The target is a CHAD domain-containing protein from unclassified Nitrospirota, possibly just one domain of it.

Target sequence: MAENVVRGKSLAAVASDIADGFVYLNPLVIKDFPTDIYKDLHNQMRKLQTAIRTDKFPSHDQTAIRNRNMRLQRLHQAIVVLQNSARVKKIIL

Starting nanobody, numbered sequentially along the chain: QVQLQESGGGLVQAGGSLRLSCAASGRISSNYFVGWFRQAPGKEREFVATIFWSDGKTYYTDSVKGRFTISRDNAKNTVYLQMNSLKPDDTAVYYCAAFSLVKNVRNPGEKLRYWGQGTQVTVSS

Backbone model:
């Protein structure tokens, strides 16, 4: 198959790892990054929030509801970190 | 642990080309960017180009777009910066760097930035 490309982990996958609580943004490293990386990461985190919000609500499953809410919260906290760093650098997200 | 070794710097006339290499020893995690910063005398170190290790996506500062190309050789654990149409303003010490946007919750002592020793690029008019 000509299109059988094995793709590595992406910034979308980084956003997913943030939501799942495996990793967190490091503002000391982020400040060295160019505008395009800020925008790409911000976009991926926002896209994931939207996907979580529009996914079927897991009624009757309290563990799934708590997980959904924690994923949204972790993404929000990461977005705030990124926005604060972007403001200092005068990057418009 | 990652160690970075640059090579390929030198003196070149304006309009010329150079290719920088950065050999990484040790394992580069999928969540790392590997790339190049530069520092001219009396100036702050500035971002030049980077490649996201896992998916190969590239990023460039505006002043080098169209002139510089970053690439990698997975088998050699090496990153290259092909610098074409060089200008005197490109004169700087070029540093290879490996860095991660994120820290692993289960490894708070993880080092998130590695720097090479730098290689001098001098572009004469």
């Amino acid at each position: 198959m000509a299109e059988n490309v094995v793709r590595g982990k992406s910034l979308a996958a980084v956003a997913s790892d943030i939501a799942d609580g495996f990793v967190y943004l490091n503002p000391l490293v982020i400040k060295d990054f160019p505008t395009d990386i800020y925008k790409d990461l911000h976009n991926q985190m926002r896209k994931l929030q939207t996907a979580i919000r529009t996914d079927k609500f897991p009624s009757h499953d309290q563990t799934a509801i708590r997980n959904r809410n924690m994923r949204l919260q972790r993404l929000h906290q990461a977005i705030v970190v990124l926005q604060n760093s972007a403001r200092v650098k005068k990057i418009i997200l | 642990q990652v160690q970075l070794q640059e090579s390929g710097g030198g003196l070149v006339q304006a309009g010329g080309s150079l290719r920088l290499s950065c050999a990484a020893s040790g394992r580069i995690s999928s969540n790392y960017f590997v790339g190049w910063f530069r520092q001219a005398p009396g100036k702050e170190r500035e971002f030049v180009a980077t490649i996201f290790w896992s998916d190969g996506k590239t990023y460039y500062t505006d002043s080098v777009k169209g002139r510089f190309t970053i690439s990698r050789d997975n088998a050699k654990n090496t990153v290259y910066l092909q610098m074409n149409s060089l200008k005197p303003d490109d004169t700087a010490v070029y540093y290879c760097a490996a860095f991660s946007l994120v820290k692993n919750v289960r490894n708070p002592g993880e080092k998130l930035r590695y720097w090479g020793q730098g290689t001098q690029v001098t572009v004469s008019s």

All structures and binding effects here are computed rather than measured, so they may be mistaken.

Problem: Each trial modifies the reference, the best design so far, which is initially the starting nanobody. In its CDR3, V105 lies against target F22, V23 and Y24 and makes a backbone hydrogen bond with F22. What does V105L do?

Solution: It ranks lower. Leucine keeps the hydrogen bond but loses contact with target V23, which binder N104 now meets. The shorter, β-branched valine probably fits this target loop better.

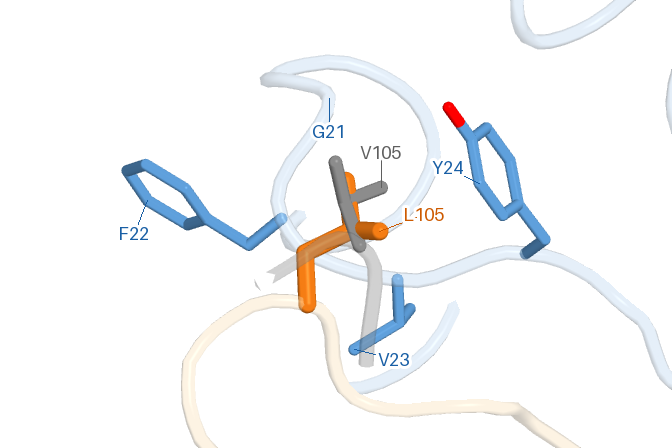
V105L beside target F22, V23 and Y24, with the old side chain gray, the new one orange and target residues blue. Only one of the repeated predictions is pictured each time, with dashes for its possible hydrogen bonds; some don't hold up in repeat predictions, and the text doesn't count them.

Problem: Binder Y59, in CDR2, rests against target D36 and I37 and hydrogen-bonds to D40. How does Y59R fare on this acidic helical surface?

Solution: The result is a large predicted loss. Arginine still touches D36 and I37 and forms salt bridges with both aspartates. Charge pairing apparently cannot replace tyrosine's rigid ring and neutral hydroxyl.

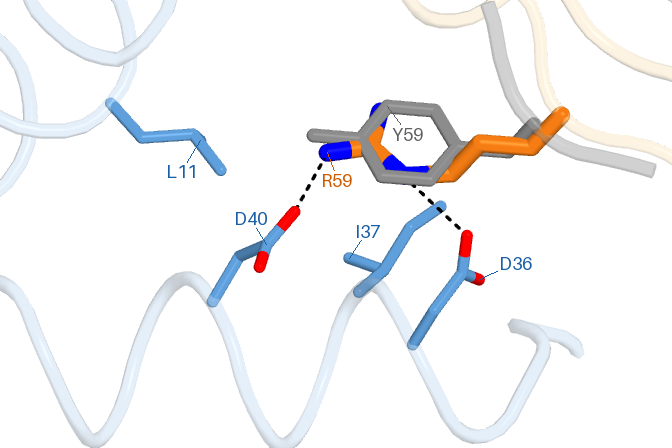
Y59R with target D36, I37 and D40.

Problem: Binder V105 meets the target's F22–Y24 loop through both side chain and backbone. What happens with V105P?

Solution: The calculation disfavors it. Proline retains contact only with target Y24, and the hydrogen bond to F22 disappears. Proline has no backbone NH to donate, which likely disrupts the pairing of the two chains.

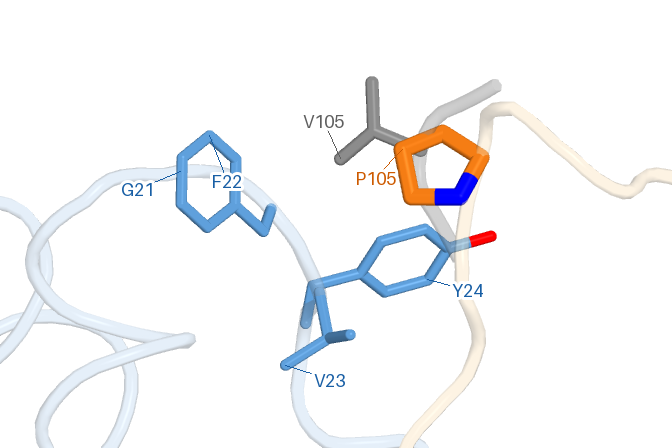
V105P with target F22, V23 and Y24.

Problem: Y59F removes the hydroxyl from the binder tyrosine that touches target D36 and I37 and bonds to D40. How does it compare?

Solution: This design is predicted to bind more weakly. The ring keeps its contacts with D36 and I37, but the hydrogen bond to D40 is gone, suggesting that the hydroxyl itself contributes.

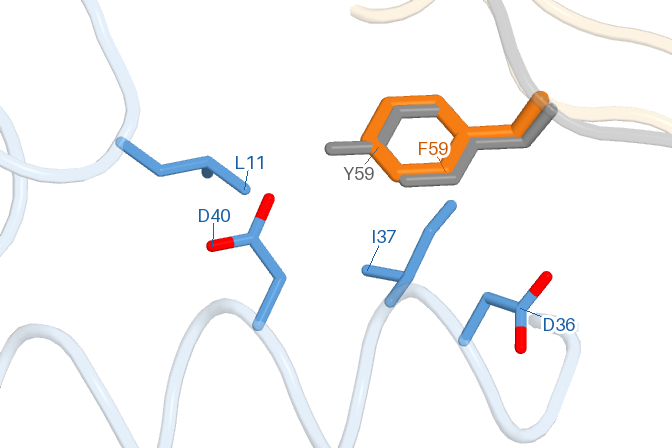
Y59F with target D36, I37 and D40.

Problem: V105H puts a polar ring in place of the binder valine lying along target F22, V23 and Y24. What is the effect?

Solution: It is predicted to be deleterious. Histidine preserves these contacts and the backbone hydrogen bond, so the contacts alone do not explain the loss. A compact, nonpolar side chain may simply suit this hydrophobic stretch better.

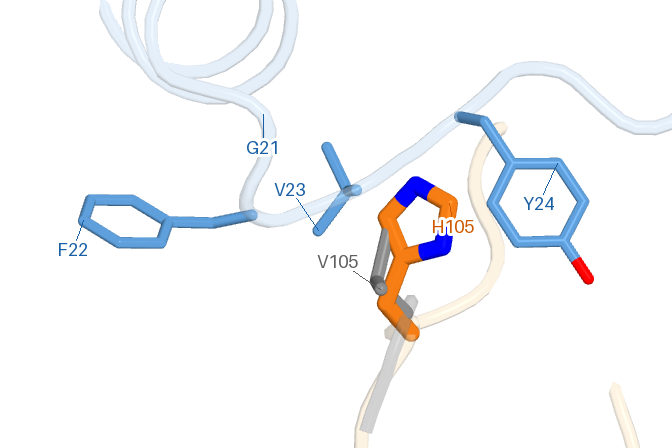
V105H with target F22, V23 and Y24.

Problem: Binder T50, in CDR2, only grazes target I37, while F99, in CDR3, sits against target V29 and F33. What comes of combining T50Y and F99Y?

Solution: The pair ranks lower. Y50 presses against target P34 and I37, and Y99 adds contact with target D32, while binder framework residue F37 loses its own contact with D32. The added bulk may crowd the interface, though neither substitution can be blamed individually.

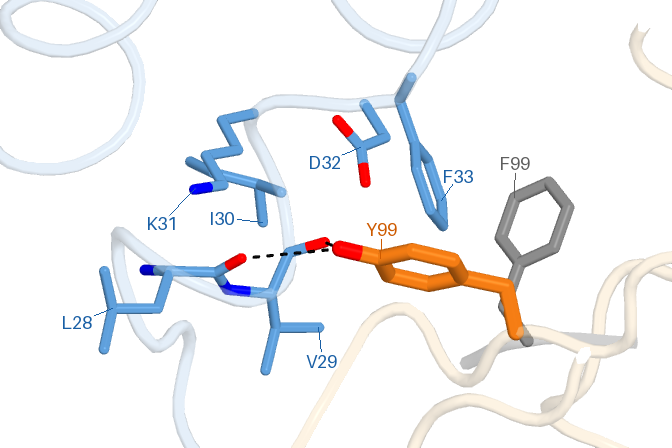
F99Y with target V29, D32 and F33.

Problem: Binder Y32, in CDR1, has no steady contact with the target. K103, in CDR3, lies against target Y24 and shares a backbone hydrogen bond with it. How do Y32Q and K103Q fare together?

Solution: They give a predicted gain, and both enter the reference. Q32 stays out of steady contact, while Q103 keeps lysine's interactions and adds hydrogen bonds to target Y24 and N26. Meanwhile, binder L101 loses its backbone bond with N26, and binder V102 its contact with target L25. Glutamine's amide, both donor and acceptor, plausibly suits this polar spot, but the trial does not separate the substitutions.

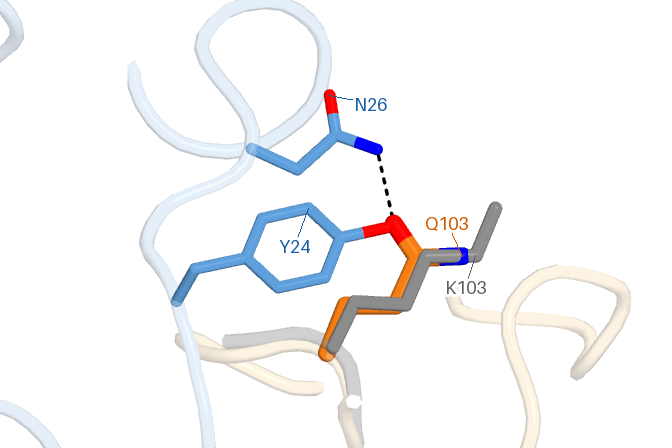
K103Q with target Y24 and N26.

Problem: In the updated reference, binder F99 touches target V29, D32 and F33. What does the smaller side chain of F99L do?

Solution: The design ranks higher and becomes the reference. Of those target residues, leucine contacts only F33. It may fit there more comfortably than an aromatic ring while keeping nonpolar bulk away from charged D32.

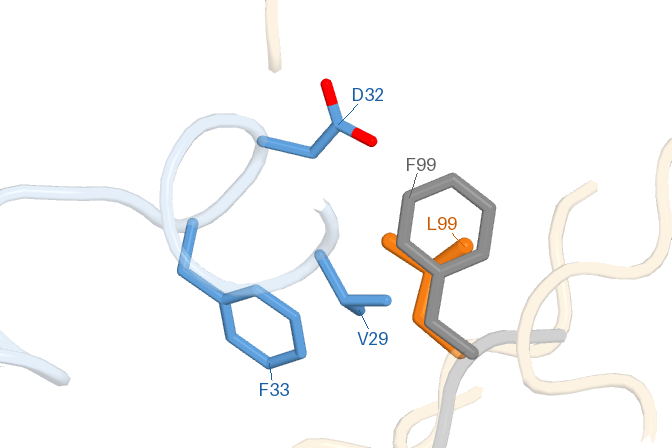
F99L with target V29, D32 and F33.

Problem: Binder F52, in CDR2, covers target S10, L11 and V14, and S100, in CDR3, brushes target V29 and F33. What follows from F52V with S100N?

Solution: The combination is predicted to be neutral and is not kept. V52 only skims target G8, K9 and S10, and N100 remains marginal. Binder F33, D55 and L101 lose contact with target I37, S10 and L41, respectively. However, binder I28 reaches target V6, and binder S30 and N31 hydrogen-bond to target K9, so new CDR1 contacts may offset the losses.

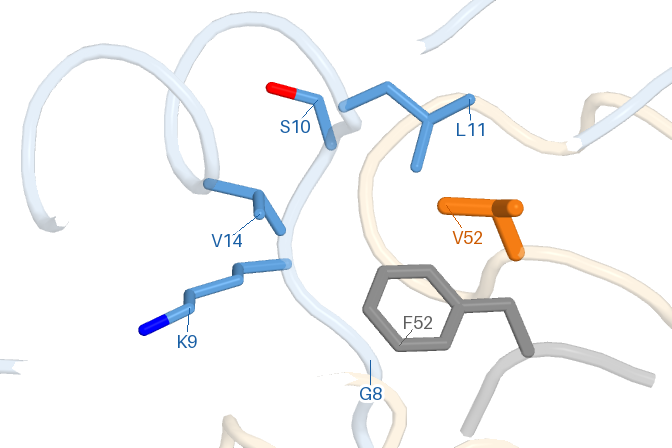
F52V with target G8, K9, S10, L11 and V14.

Problem: Y59E introduces an acid where the binder's tyrosine touches target D36 and I37 and bonds to D40. How does it rank?

Solution: It falls below the reference. Glutamate still meets I37, but loses the D40 hydrogen bond and brings negative charge close to D36. Repulsion probably compounds the loss of the ring and hydroxyl.

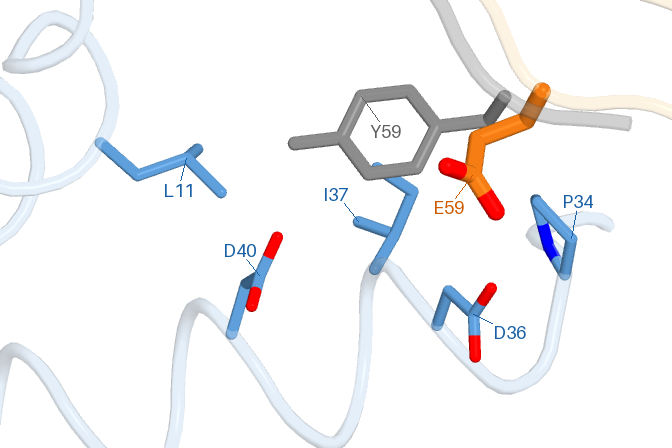
Y59E with target D36, I37 and D40.

Problem: Binder R113, in CDR3, forms a salt bridge with target D32, hydrogen-bonds to the L28 backbone and lies against V29, close to the like charge of K31. What does R113Y do?

Solution: The ranking is essentially unchanged, so arginine stays. Tyrosine gives up the polar interactions and only grazes V29, while binder L101 gains contact with target I30. That contact and relief from K31 repulsion might compensate; the salt bridge appears dispensable here.

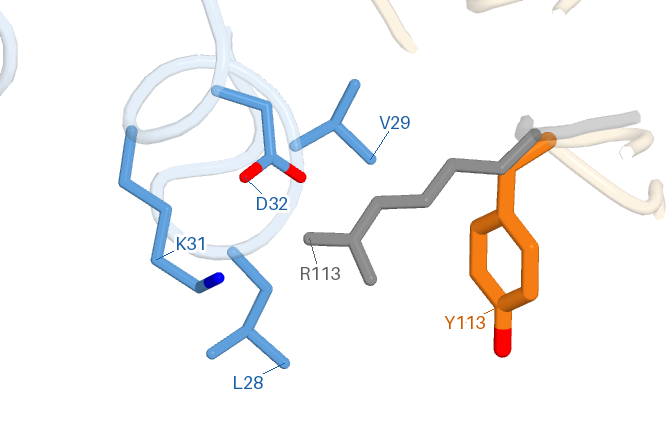
R113Y with target L28, V29, K31 and D32.

Problem: R113P replaces the same binder arginine, with its links to target L28, V29 and D32, with proline. What is the outcome?

Solution: Binding is predicted to be much weaker. Proline keeps only the V29 contact, and the effects spread along CDR3. Binder L101 trades target L41 for I37 and regains its backbone bond with N26, and binder V102 touches target L25 again. Binder Q103 loses its bond to N26, and V105 its contact with target Y24. Proline's constrained backbone probably reshapes the loop.

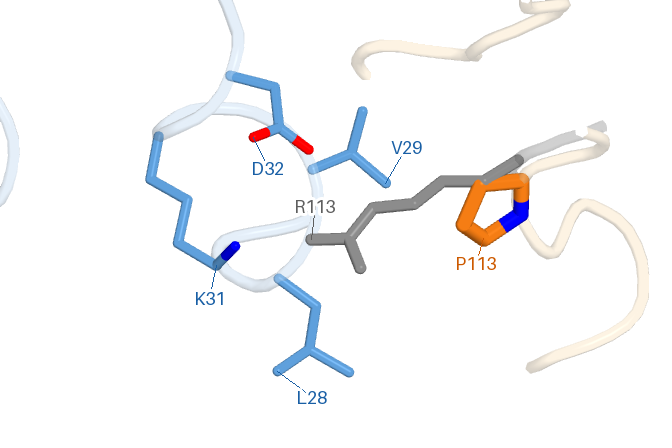
R113P with target L28, V29, K31 and D32.

Problem: Binder L101, in CDR3, nestles against hydrophobic target residues F33 and L41. What happens with the small, polar side chain of L101S?

Solution: The calculation shows no clear preference, and leucine is retained. Serine makes only faint contact with target V14, L25 and F33. The contacts do not explain why losing the leucine costs so little.

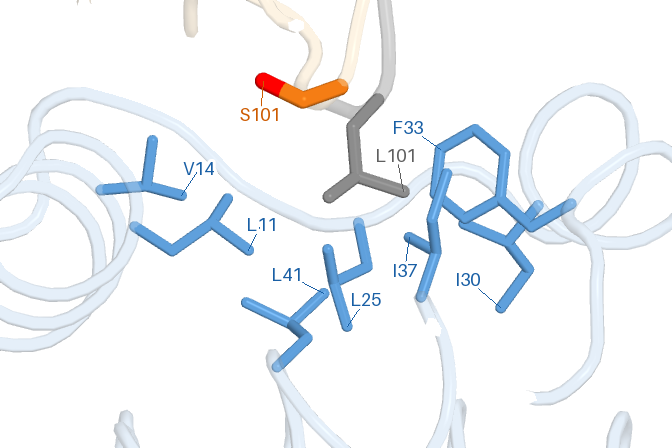
L101S with target V14, L25, F33 and L41.

Problem: Binder P108, in CDR3, lightly brushes target Y24. How does P108S compare?

Solution: It is predicted to be neutral, leaving the reference unchanged. Serine has no steady contact with the target, suggesting that neither proline's rigidity nor its light touch matters much at this peripheral position.

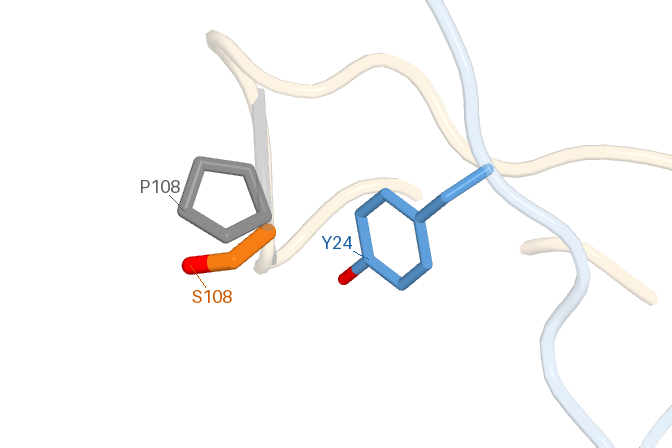
P108S with target Y24.

Problem: Binder T50 makes only glancing contact with target I37. What does T50V, which swaps a hydroxyl for a methyl group, do?

Solution: It brings a predicted loss. Valine grazes I37 just as threonine does, while binder D55 loses contact with target S10. The threonine hydroxyl might help position CDR2, but the contacts leave the cause uncertain.

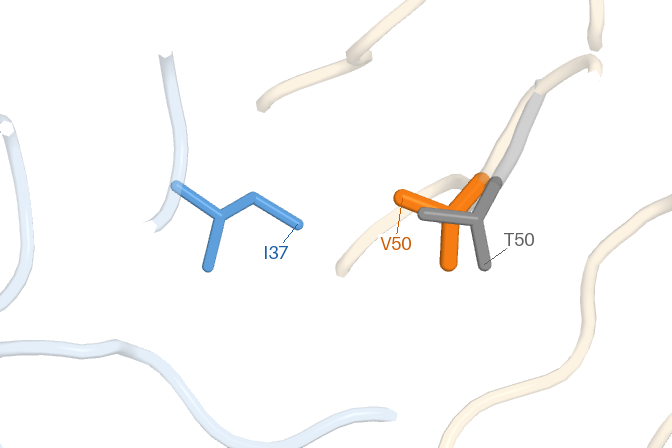
T50V near target I37, with the old binder laid onto the new pose.

Problem: Binder N104, in CDR3, only skims target F22, V23 and Y24. What is the effect of N104P?

Solution: It is predicted to be beneficial and joins the reference. Proline's contacts are just as light, so they do not account for the gain. It sits between binder Q103 and V105, both backbone-bonded to the target, and may hold that segment in a shape ready to pair.

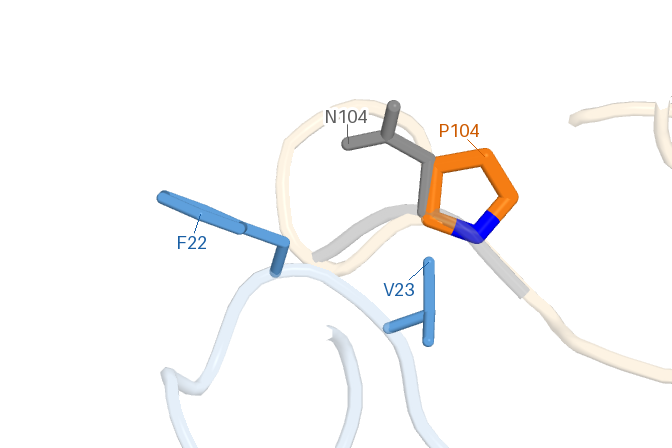
N104P with target F22 and V23.

Problem: Y59M places a flexible, nonpolar chain where the binder's tyrosine meets target D36, I37 and D40. How does it fare?

Solution: The calculation disfavors it. Methionine keeps contact with D36 and I37, and binder L101 now reaches I37 too, but the D40 hydrogen bond is lost. Like the other substitutions here, it suggests that the site prefers ring and hydroxyl together.

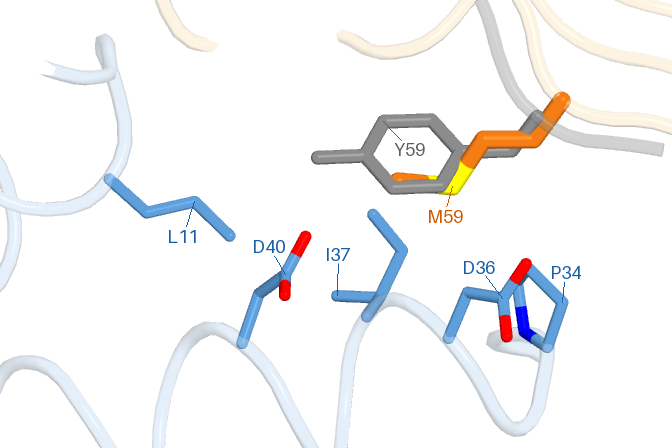
Y59M with target D36, I37 and D40.

Problem: Binder R113 bonds to target L28 and D32 and rests on V29, near K31. What does R113L do?

Solution: The design ranks lower. Leucine keeps the V29 contact but makes none of the polar interactions. Tyrosine also lacks them and is tolerated, so their loss is not a full explanation. Leucine may suit the charged surroundings less well than either arginine or tyrosine.

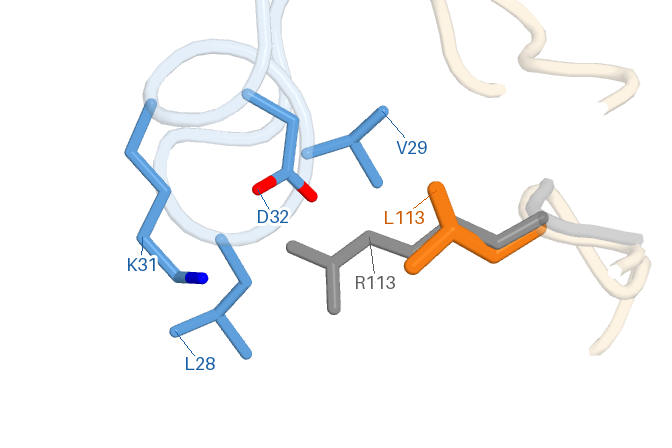
R113L with target L28, V29, K31 and D32.

Problem: Binder L99, near the beginning of CDR3, lies against target F33. What comes of L99P?

Solution: It is strongly disfavored by the calculation. Proline still touches F33, binder V102 gains contact with target L25, and binder Q103 regains a hydrogen bond to target Y24. These contacts do not explain the drop; proline may strain the backbone at the base of the loop.

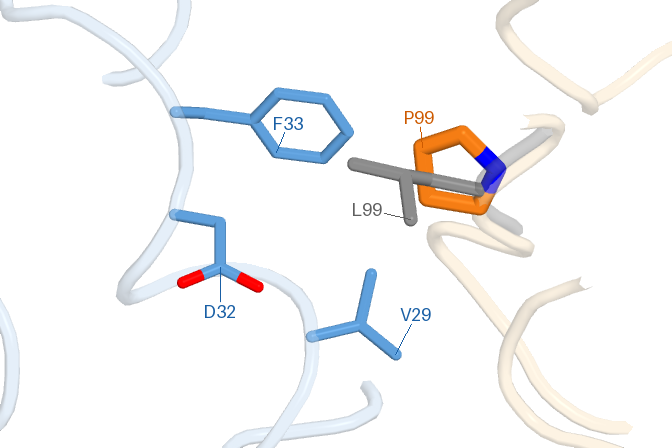
L99P with target V29, D32 and F33.

The best design overall carries Y32Q, F99L, K103Q and N104P. It ranks far higher than the starting nanobody, and its interface is predicted with confidence.

Final sequence: QVQLQESGGGLVQAGGSLRLSCAASGRISSNQFVGWFRQAPGKEREFVATIFWSDGKTYYTDSVKGRFTISRDNAKNTVYLQMNSLKPDDTAVYYCAALSLVQPVRNPGEKLRYWGQGTQVTVSS

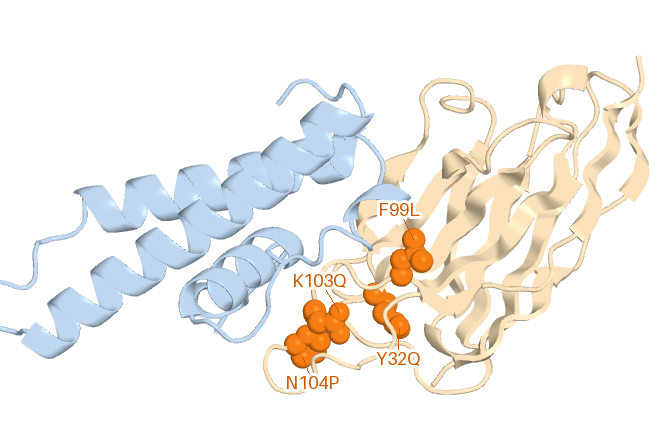
The final complex, with the target pale blue, the binder pale orange and side chains that differ from the start as orange spheres.

For this target, the predictions favor a CDR3 that pairs backbone to backbone with target F22 and Y24. Compact valine is preferred at binder position 105, with proline at 104. Glutamine at 103 adds a hydrogen bond to target N26, although its gain is seen only together with Y32Q. Against target F33, leucine at binder position 99 is favored over phenylalanine.

On the target's acidic helix, the predictions favor tyrosine at binder position 59, with its ring against I37 and its hydroxyl bonded to D40, and threonine nearby at 50. Binder K57 also pairs with target D40, and binder F33, F37 and F47 touch the target's D32–I37 stretch, though these positions are untested. Binder position 113 accepts arginine or tyrosine, and 101 and 108 each tolerate serine.

The calculation argues against proline at binder positions 99, 105 and 113, leucine at 105 or 113, histidine at 105, valine at 50, and paired tyrosines at 50 and 99. It also disfavors every tested replacement of Y59, especially arginine, despite the salt bridges it forms.